# Designing a minibinder for an IstB-like ATP binding protein

The target is an IstB-like ATP binding protein from Bacillota, or possibly one domain of it.

Target sequence: MDQTFNLVLLGPPGVGKTHLAIGLGLEAIDQGKQVAFVSMGELITLLKTEEYVRKSAIRLRRIRQADLVVIDDMMFMAMETREANLFFQLVSDLYEKSSIILTSNKGPDSWGKMLGDQGIATAILDQLLHRCEVIHMNGESHRMKHRESVFT

Starting minibinder, 79 residues: PTKKELKKLKKKYLKKFLKALKKVQKAVKKRKNKKGAEEDMEQLMRYKDTFKFMLERAENAEDVLMYFRRMKRLILEFL

A model of the two together, with the target as the first chain:
Amino acid sequence: MDQTFNLVLLGPPGVGKTHLAIGLGLEAIDQGKQVAFVSMGELITLLKTEEYVRKSAIRLRRIRQADLVVIDDMMFMAMETREANLFFQLVSDLYEKSSIILTSNKGPDSWGKMLGDQGIATAILDQLLHRCEVIHMNGESHRMKHRESVFT
Amino acid sequence: PTKKELKKLKKKYLKKFLKALKKVQKAVKKRKNKKGAEEDMEQLMRYKDTFKFMLERAENAEDVLMYFRRMKRLILEFL
């Protein structure tokens, strides 16, 4: 029984975070894993409409059943307290059942502002970071280091 | 390619993928094992959502073609 892990890809826009997340998701599919891809904006809409929209409930069921959930563009907007609570509930549902890959242009120290509640942010961070790697992708440094690492 | 050319390419390959997906879905629906068919239809819908996600984020023609070929291969395995 494989243990879950979490991955956070951090960096400014345009450094290839989403492209890497897609590549990792494709690798997981090749290994026989069920993978769900969703943007943060779409995810929040699904969560807010789950009780009223049949398509939202079906989409969220498929997300909750996936072995790996790729959430793209986590920090595209600030959340209301209700939205943050719904996101926390989803993270709790996935905890130790699914692996999560997040892409974000802001690090965990900014997540308190985004979530609107430091207690919720701490609870989410505790669950996500339990078995988590954080990878910092820098536009200028990443381009230069990437080329060098391919040759070294 | 220009942004307009890339948008046209995305529309072209989405149409191609959905056409192939319909054929695969039709074949899966004809199976006698209804539980297995229902599970496979769920996975096919995940692949549809996955391809749409990938196309939206493709930045060049090479990515569009690569995503199409890989996702088409995956759905064809259900035949």
């Amino acid at each position: 029984m494989d243990q879950t892990f979490n991955l956070v890809l951090l960096g400014p826009p345009g450094v290839g975070k989403t492209h890497l997340a897609i590549g990792l998701g494709l690798e997981a599919i090749d290994q026989g894993k069920q993978v769900a891809f969703v943007s943060m904006g779409e995810l929040i809409t699904l969560l807010k409409t789950e009780e009223y929209v049949r398509k939202s409930a079906i989409r969220l069921r498929r997300i909750r059943q996936a072995d790996l959930v790729v959430i793209d563009d986590m920090m595209f907007m600030a959340m209301e307290t209700r939205e943050a609570n719904l996101f926390f509930q989803l993270v709790s549902d996935l905890y130790e059942k699914s692996s999560i890959i997040l892409t974000s242009n802001k690090g965990p120290d900014s997540w308190g502002k985004m979530l609107g509640d430091q207690g919720i942010a701490t609870a989410i961070l505790d669950q996500l970071l339990h078995r988590c790697e954080v990878i910092h992708m820098n536009g200028e440094s990443h381009r230069m280091k990437h080329r060098e690492s391919v040759f070294t | 390619p220009t942004k307009k050319e890339l948008k046209k390419l995305k529309k072209k390959y989405l149409k191609k993928f959905l056409k192939a997906l319909k054929k695969v879905q039709k074949a899966v629906k004809k199976r006698k094992n209804k539980k297995g068919a229902e599970e496979d239809m769920e996975q096919l819908m995940r692949y549809k959502d996955t391809f749409k996600f990938m196309l939206e984020r493709a930045e060049n023609a090479e990515d569009v073609l690569m995503y199409f070929r890989r996702m088409k291969r995956l759905i064809l395995e259900f035949l």

The target's site spans helices and strands. It includes hydrophobic I22, L26, I29, F37 and V38, basic R59, R61 and R62, acidic D30 and D72, and polar H19.

All structures and outcomes here are computed predictions, with no laboratory measurement behind them. Mutations are always in the binder, and each design is built on, and compared with, the best design so far.

## 1. What happens with F53→Y, D63→Y and R70→Y?

The design is a far poorer predicted binder and is dropped. Binder Y53 keeps the old packing and hydrogen-bonds to target D72, while Y63 leans against target H19. Binder Y70 replaces a salt bridge to target D30 with a hydrogen bond. These contacts do not readily explain so large a decline.

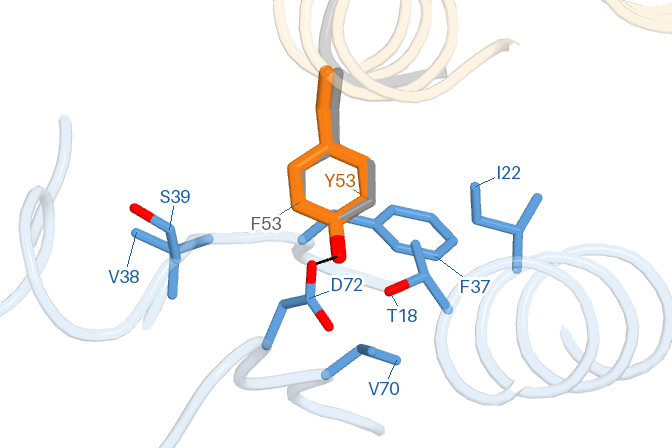
F53→Y near target I22, F37, V38 and D72, with the old side chain gray, the new one orange and target residues blue. Here and below, any dashes link polar atoms that lie close in one sampled model; the discussion ignores those that don't recur across predictions.

## 2. How do M45→L, R46→Q and F53→H fare?

The modelled interface deteriorates sharply, so the starting design stays. Binder L45 lets go of target R62, Q46 loses the hydrogen bond to target Q65, and H53 leaves target I22, F37 and V38. Binder E42 also loses its salt bridge to target R62. Any of these losses could contribute.

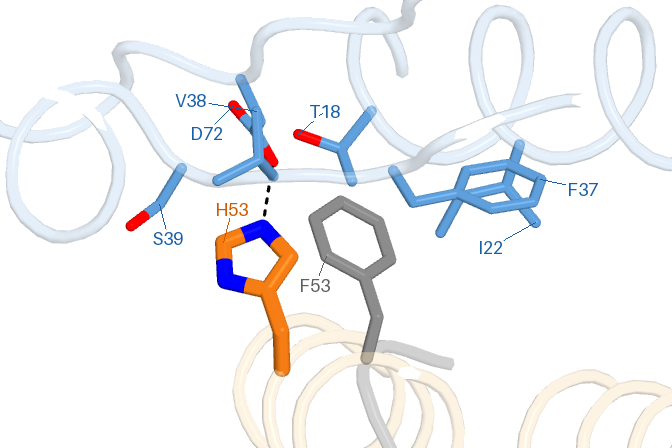
F53→H near target I22, F37, S39 and D72.

## 3. What does M54→V do?

It gives a better predicted binder and is carried forward. In the binder's second helix, methionine touches target I22, L26 and F37, whereas valine reaches only I22. However, binder R57 now meets target I22, and binder D49 pairs with target R62. The smaller side chain may let the helix settle more favorably.

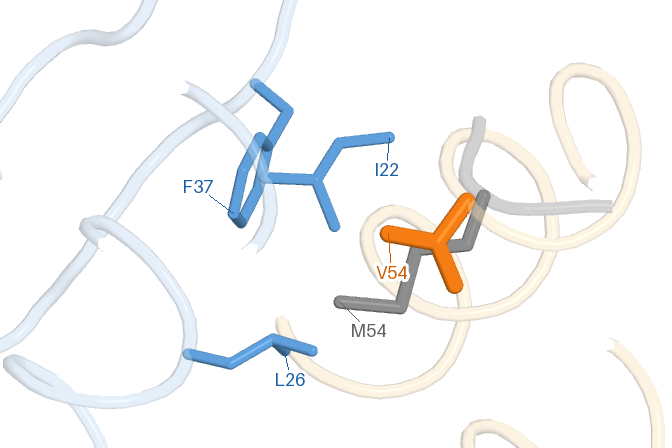
M54→V beside target I22, L26 and F37.

## 4. What comes of D49→P, V54→L and R70→A?

Predicted binding is much weaker, and none is kept. Binder P49 loses the salt bridge to target R62, A70 abandons target L26 and D30, and L54 still touches target I22. Lost charge pairing and a proline inside a helix are both plausible causes.

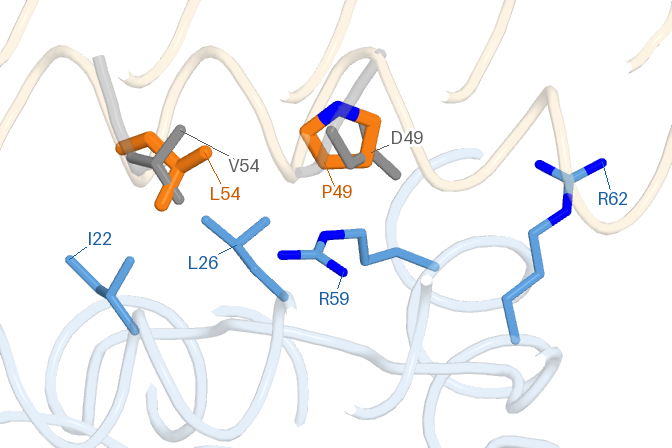
D49→P and V54→L with target I22, L26, R59 and R62.

## 5. What about D49→E, E59→R and R70→F?

The modelled interface improves, making this the best design so far. The longer binder E49 forms salt bridges with both target R59 and R62. The binder's own R59, in a loop, gains a hydrogen bond to target H19. In the third helix, F70 lies against target L26, I29 and D30, while binder R73 takes over the D30 salt bridge. No single mutation can claim the gain.

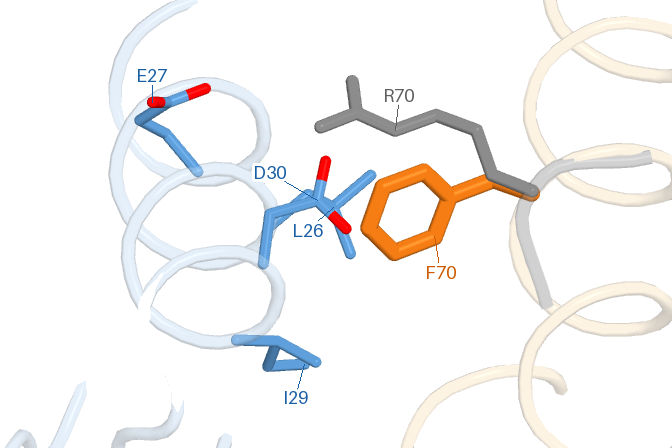
R70→F beside target L26, I29 and D30.

## 6. How does a design with F53→W, Y67→R and L74→F compare?

It underperforms badly in silico and is discarded. The original side chains cover hydrophobic target residues, including I22, L26, I29 and F37. Extra bulk or charge may suit that surface poorly, but the binder cannot be placed reliably, so its new contacts are unknown.

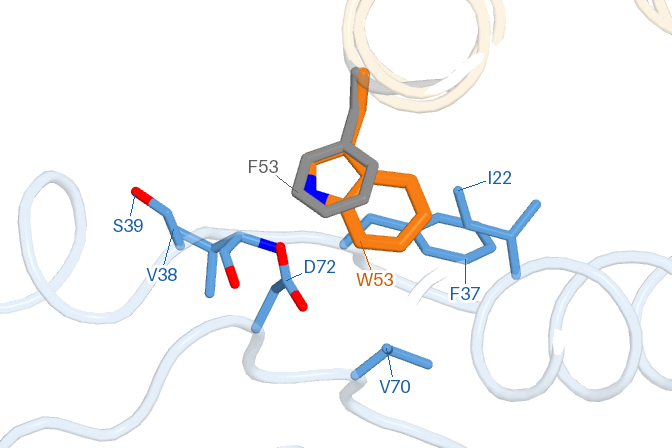
F53→W laid onto the earlier design's pose, near target I22, F37, V38 and D72.

## 7. What is the effect of M45→W?

Predicted binding is weaker, so methionine stays. It only grazes target R62, whereas tryptophan rests against target R59 and R62. Binder E49 loses its packing against both and its salt bridge to target R59, suggesting that the ring displaces a more useful partner.

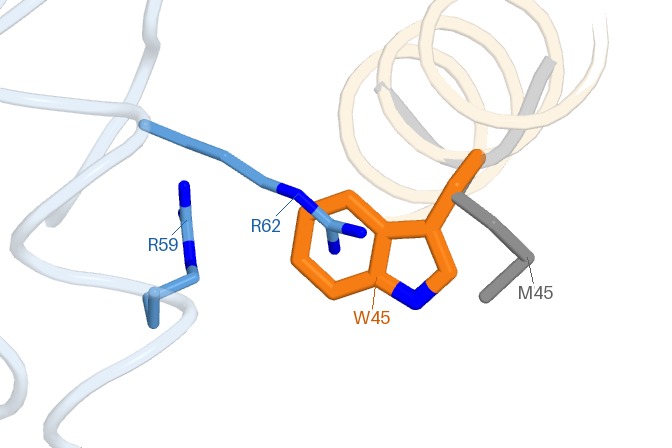
M45→W beside target R59 and R62.

## 8. How does E49→Y fare?

This is a far poorer predicted binder, and glutamate is retained. Tyrosine still touches target R59, but the salt bridges to target R59 and R62 disappear. A neutral ring apparently cannot replace a negative charge here.

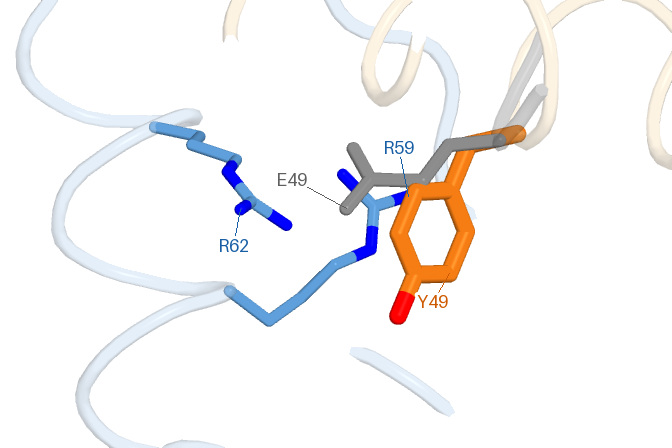
E49→Y beside target R59 and R62.

## 9. What follows from E42→V, Q43→M and Y67→E?

The design greatly underperforms in silico and is set aside. It has no dependable placement, leaving only the old contacts as clues. Binder E42 pairs with target R61 and R62, Q43 hydrogen-bonds to target Q34, and Y67 covers target I22 and L26. Each replacement seems chemically ill suited to the job it inherits.

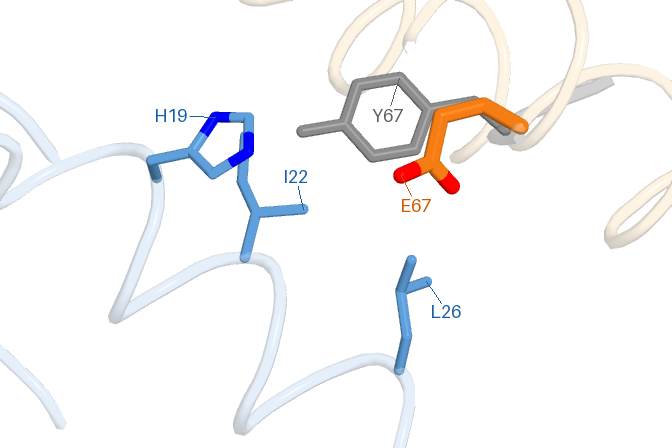
Y67→E laid onto the earlier design's pose, near target H19, I22 and L26.

## 10. What does E49→W do?

The modelled interface deteriorates severely, and the mutation is dropped. Like tyrosine, tryptophan touches target R59 but forms neither of glutamate's salt bridges. Binder E42 also loses its pairing with target R62. Again, charge seems to matter more than bulk.

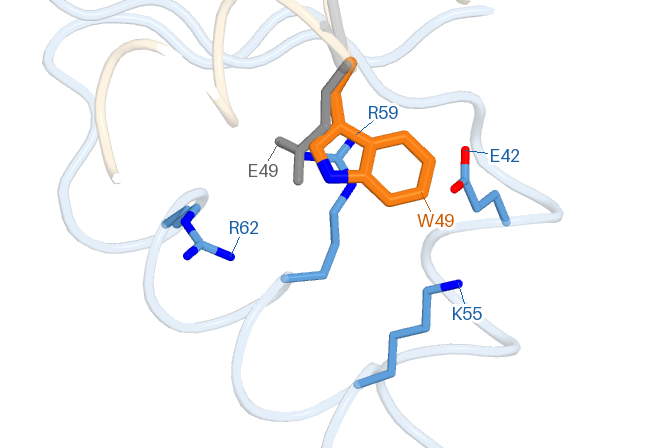
E49→W near target K55, R59 and R62.

## 11. What happens with R59→E, D63→E and L76→E?

Predicted binding is far weaker, so none is adopted. Beforehand, binder R59 and D63 hydrogen-bond to target H19, and binder L76 has no lasting target contact. The variant's placement is too uncertain to interpret. The glutamates might disturb the H19 contacts or the binder's own fold.

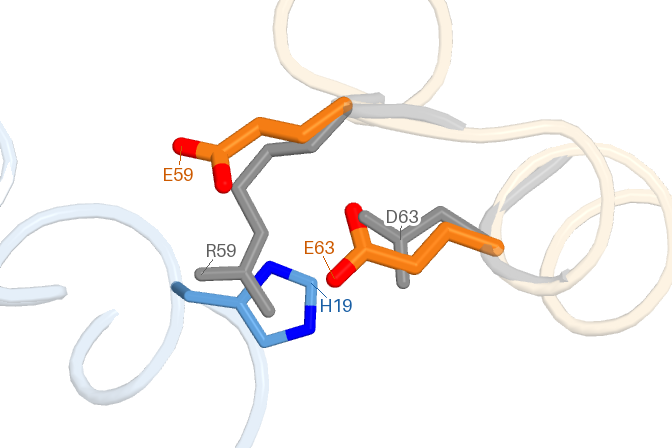
R59→E and D63→E laid onto the earlier design's pose, beside target H19.

## 12. How do P1→M, K3→E and E42→D fare?

This design outperforms the best design so far in silico and replaces it. Binder positions 1 and 3 stay off the interface. The shorter D42 keeps the salt bridges to target R61 and R62, and binder R46 gains a hydrogen bond to the R62 backbone, despite nearing its positive charge. The contacts reveal no clear cause for the gain.

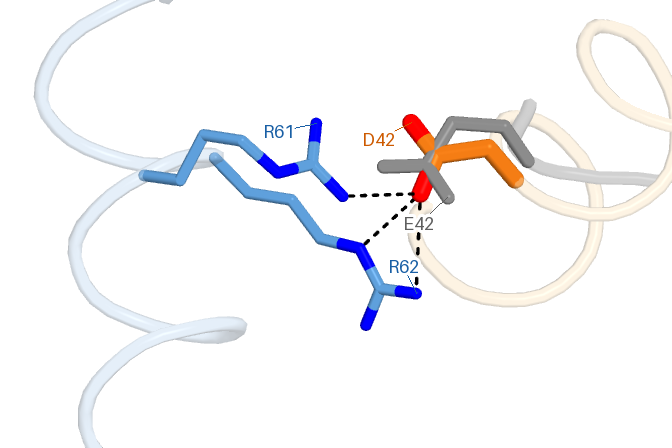
E42→D beside target R61 and R62.

## 13. What comes of M45→D, R46→A and F53→V?

The result is a poorer predicted binder and is not kept. The binder sits differently, with D45 making no lasting contact. Binder A46 loses the hydrogen bonds to target Q65 and the R62 backbone, while V53 gives up phenylalanine's broad packing and merely brushes target S39. Shrinking these side chains probably removes anchors.

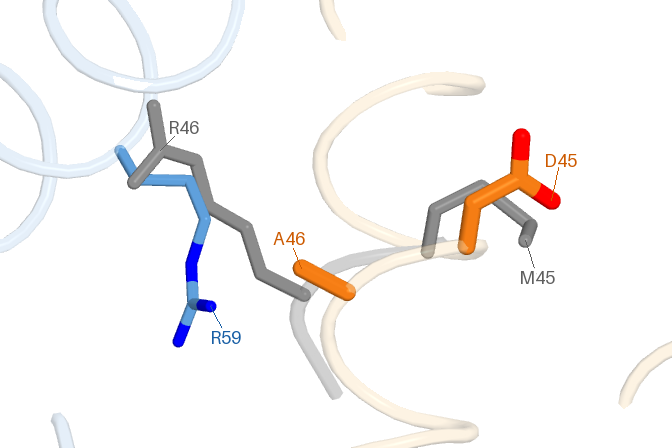
R46→A and M45→D near target R59, with the old binder laid onto the new pose.

## 14. What is the effect of F70→K?

Predicted binding is about the same, and phenylalanine stays. Lysine keeps contact with target L26, loses target I29 and pairs with target D30, while binder R73 loses that pairing. The salt bridge changes hands, which may explain the even result.

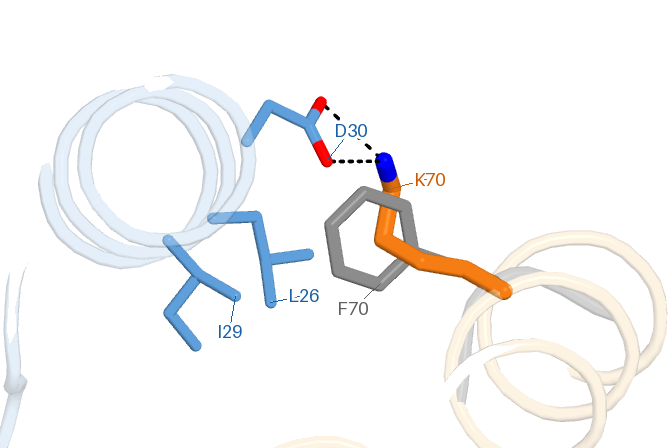
F70→K beside target L26, I29 and D30.

## 15. What about E49→D, K52→I and R59→E?

The modelled interface holds roughly level, and the mutations are not carried forward. Binder D49 preserves the salt bridges to target R59 and R62, and position 52 remains off the interface. Binder E59 releases target H19, but binder D63 gains a hydrogen bond to it, perhaps compensating.

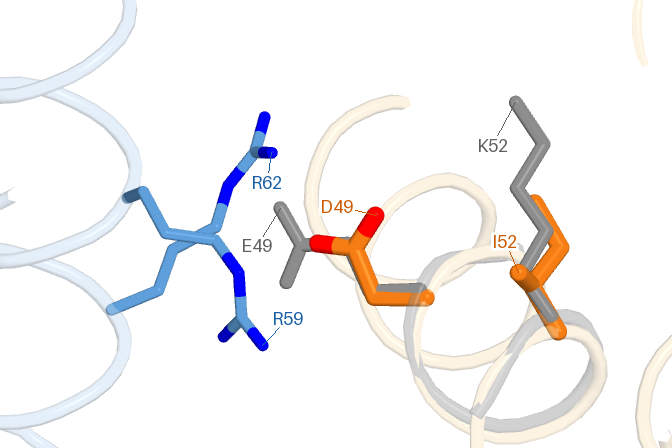
E49→D and K52→I with target R59 and R62.

## 16. How does a design with F53→Y, R59→K and F70→L compare?

It underperforms in silico and is dropped. Binder Y53 hydrogen-bonds to target D72, K59 only skims target H19, and L70 holds just target L26. Binder L74 also loses target I29. Thinner packing may be responsible, though the tyrosine could contribute too.

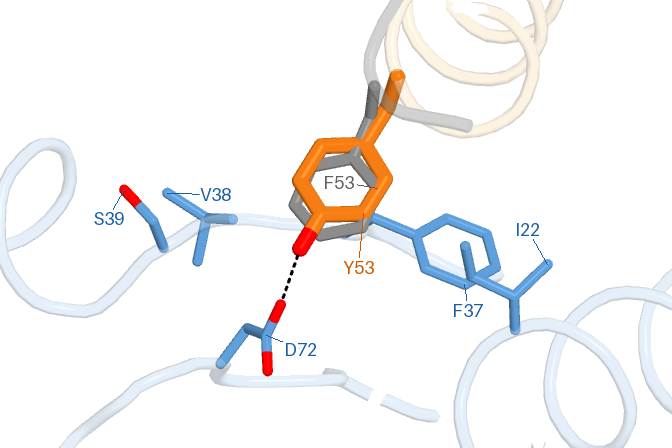
F53→Y near target I22, F37, V38 and D72.

## Which design is best overall?

Design 12 is, and it is a far better predicted binder than the start. It carries P1→M, K3→E, E42→D, D49→E, M54→V, E59→R and R70→F.

Final sequence: MTEKELKKLKKKYLKKFLKALKKVQKAVKKRKNKKGAEEDMDQLMRYKETFKFVLERARNAEDVLMYFRFMKRLILEFL

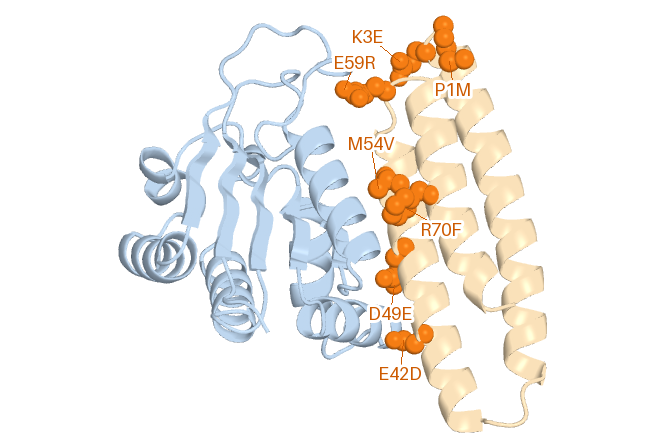
The final complex, with the target pale blue, the binder pale orange and side chains that differ from the start as orange spheres.

## What does this target want from a binder?

The predictions favor acidic side chains at binder positions 42 and 49, facing target R59, R61 and R62. The evidence is clearest at 49, where either acid appears to serve but tyrosine and tryptophan are costly. Binder Q43 and R46 add hydrogen bonds nearby.

Against the hydrophobic surface, they favor binder F53 and a compact V54, supported by T50, Y67 and L74, with R57 pairing with target D72. Every design replacing F53 fares worse, although always alongside other mutations. Binder position 70 accepts phenylalanine or lysine, with target L26 covered and D30 paired in both cases. Target H19 can take a hydrogen bond from binder R59 or D63.

The predictions argue against tryptophan at binder position 45 and losing the acid at 49. More tentatively, they disfavor charge at 67, shortening R46, and stripping position 70 down to alanine.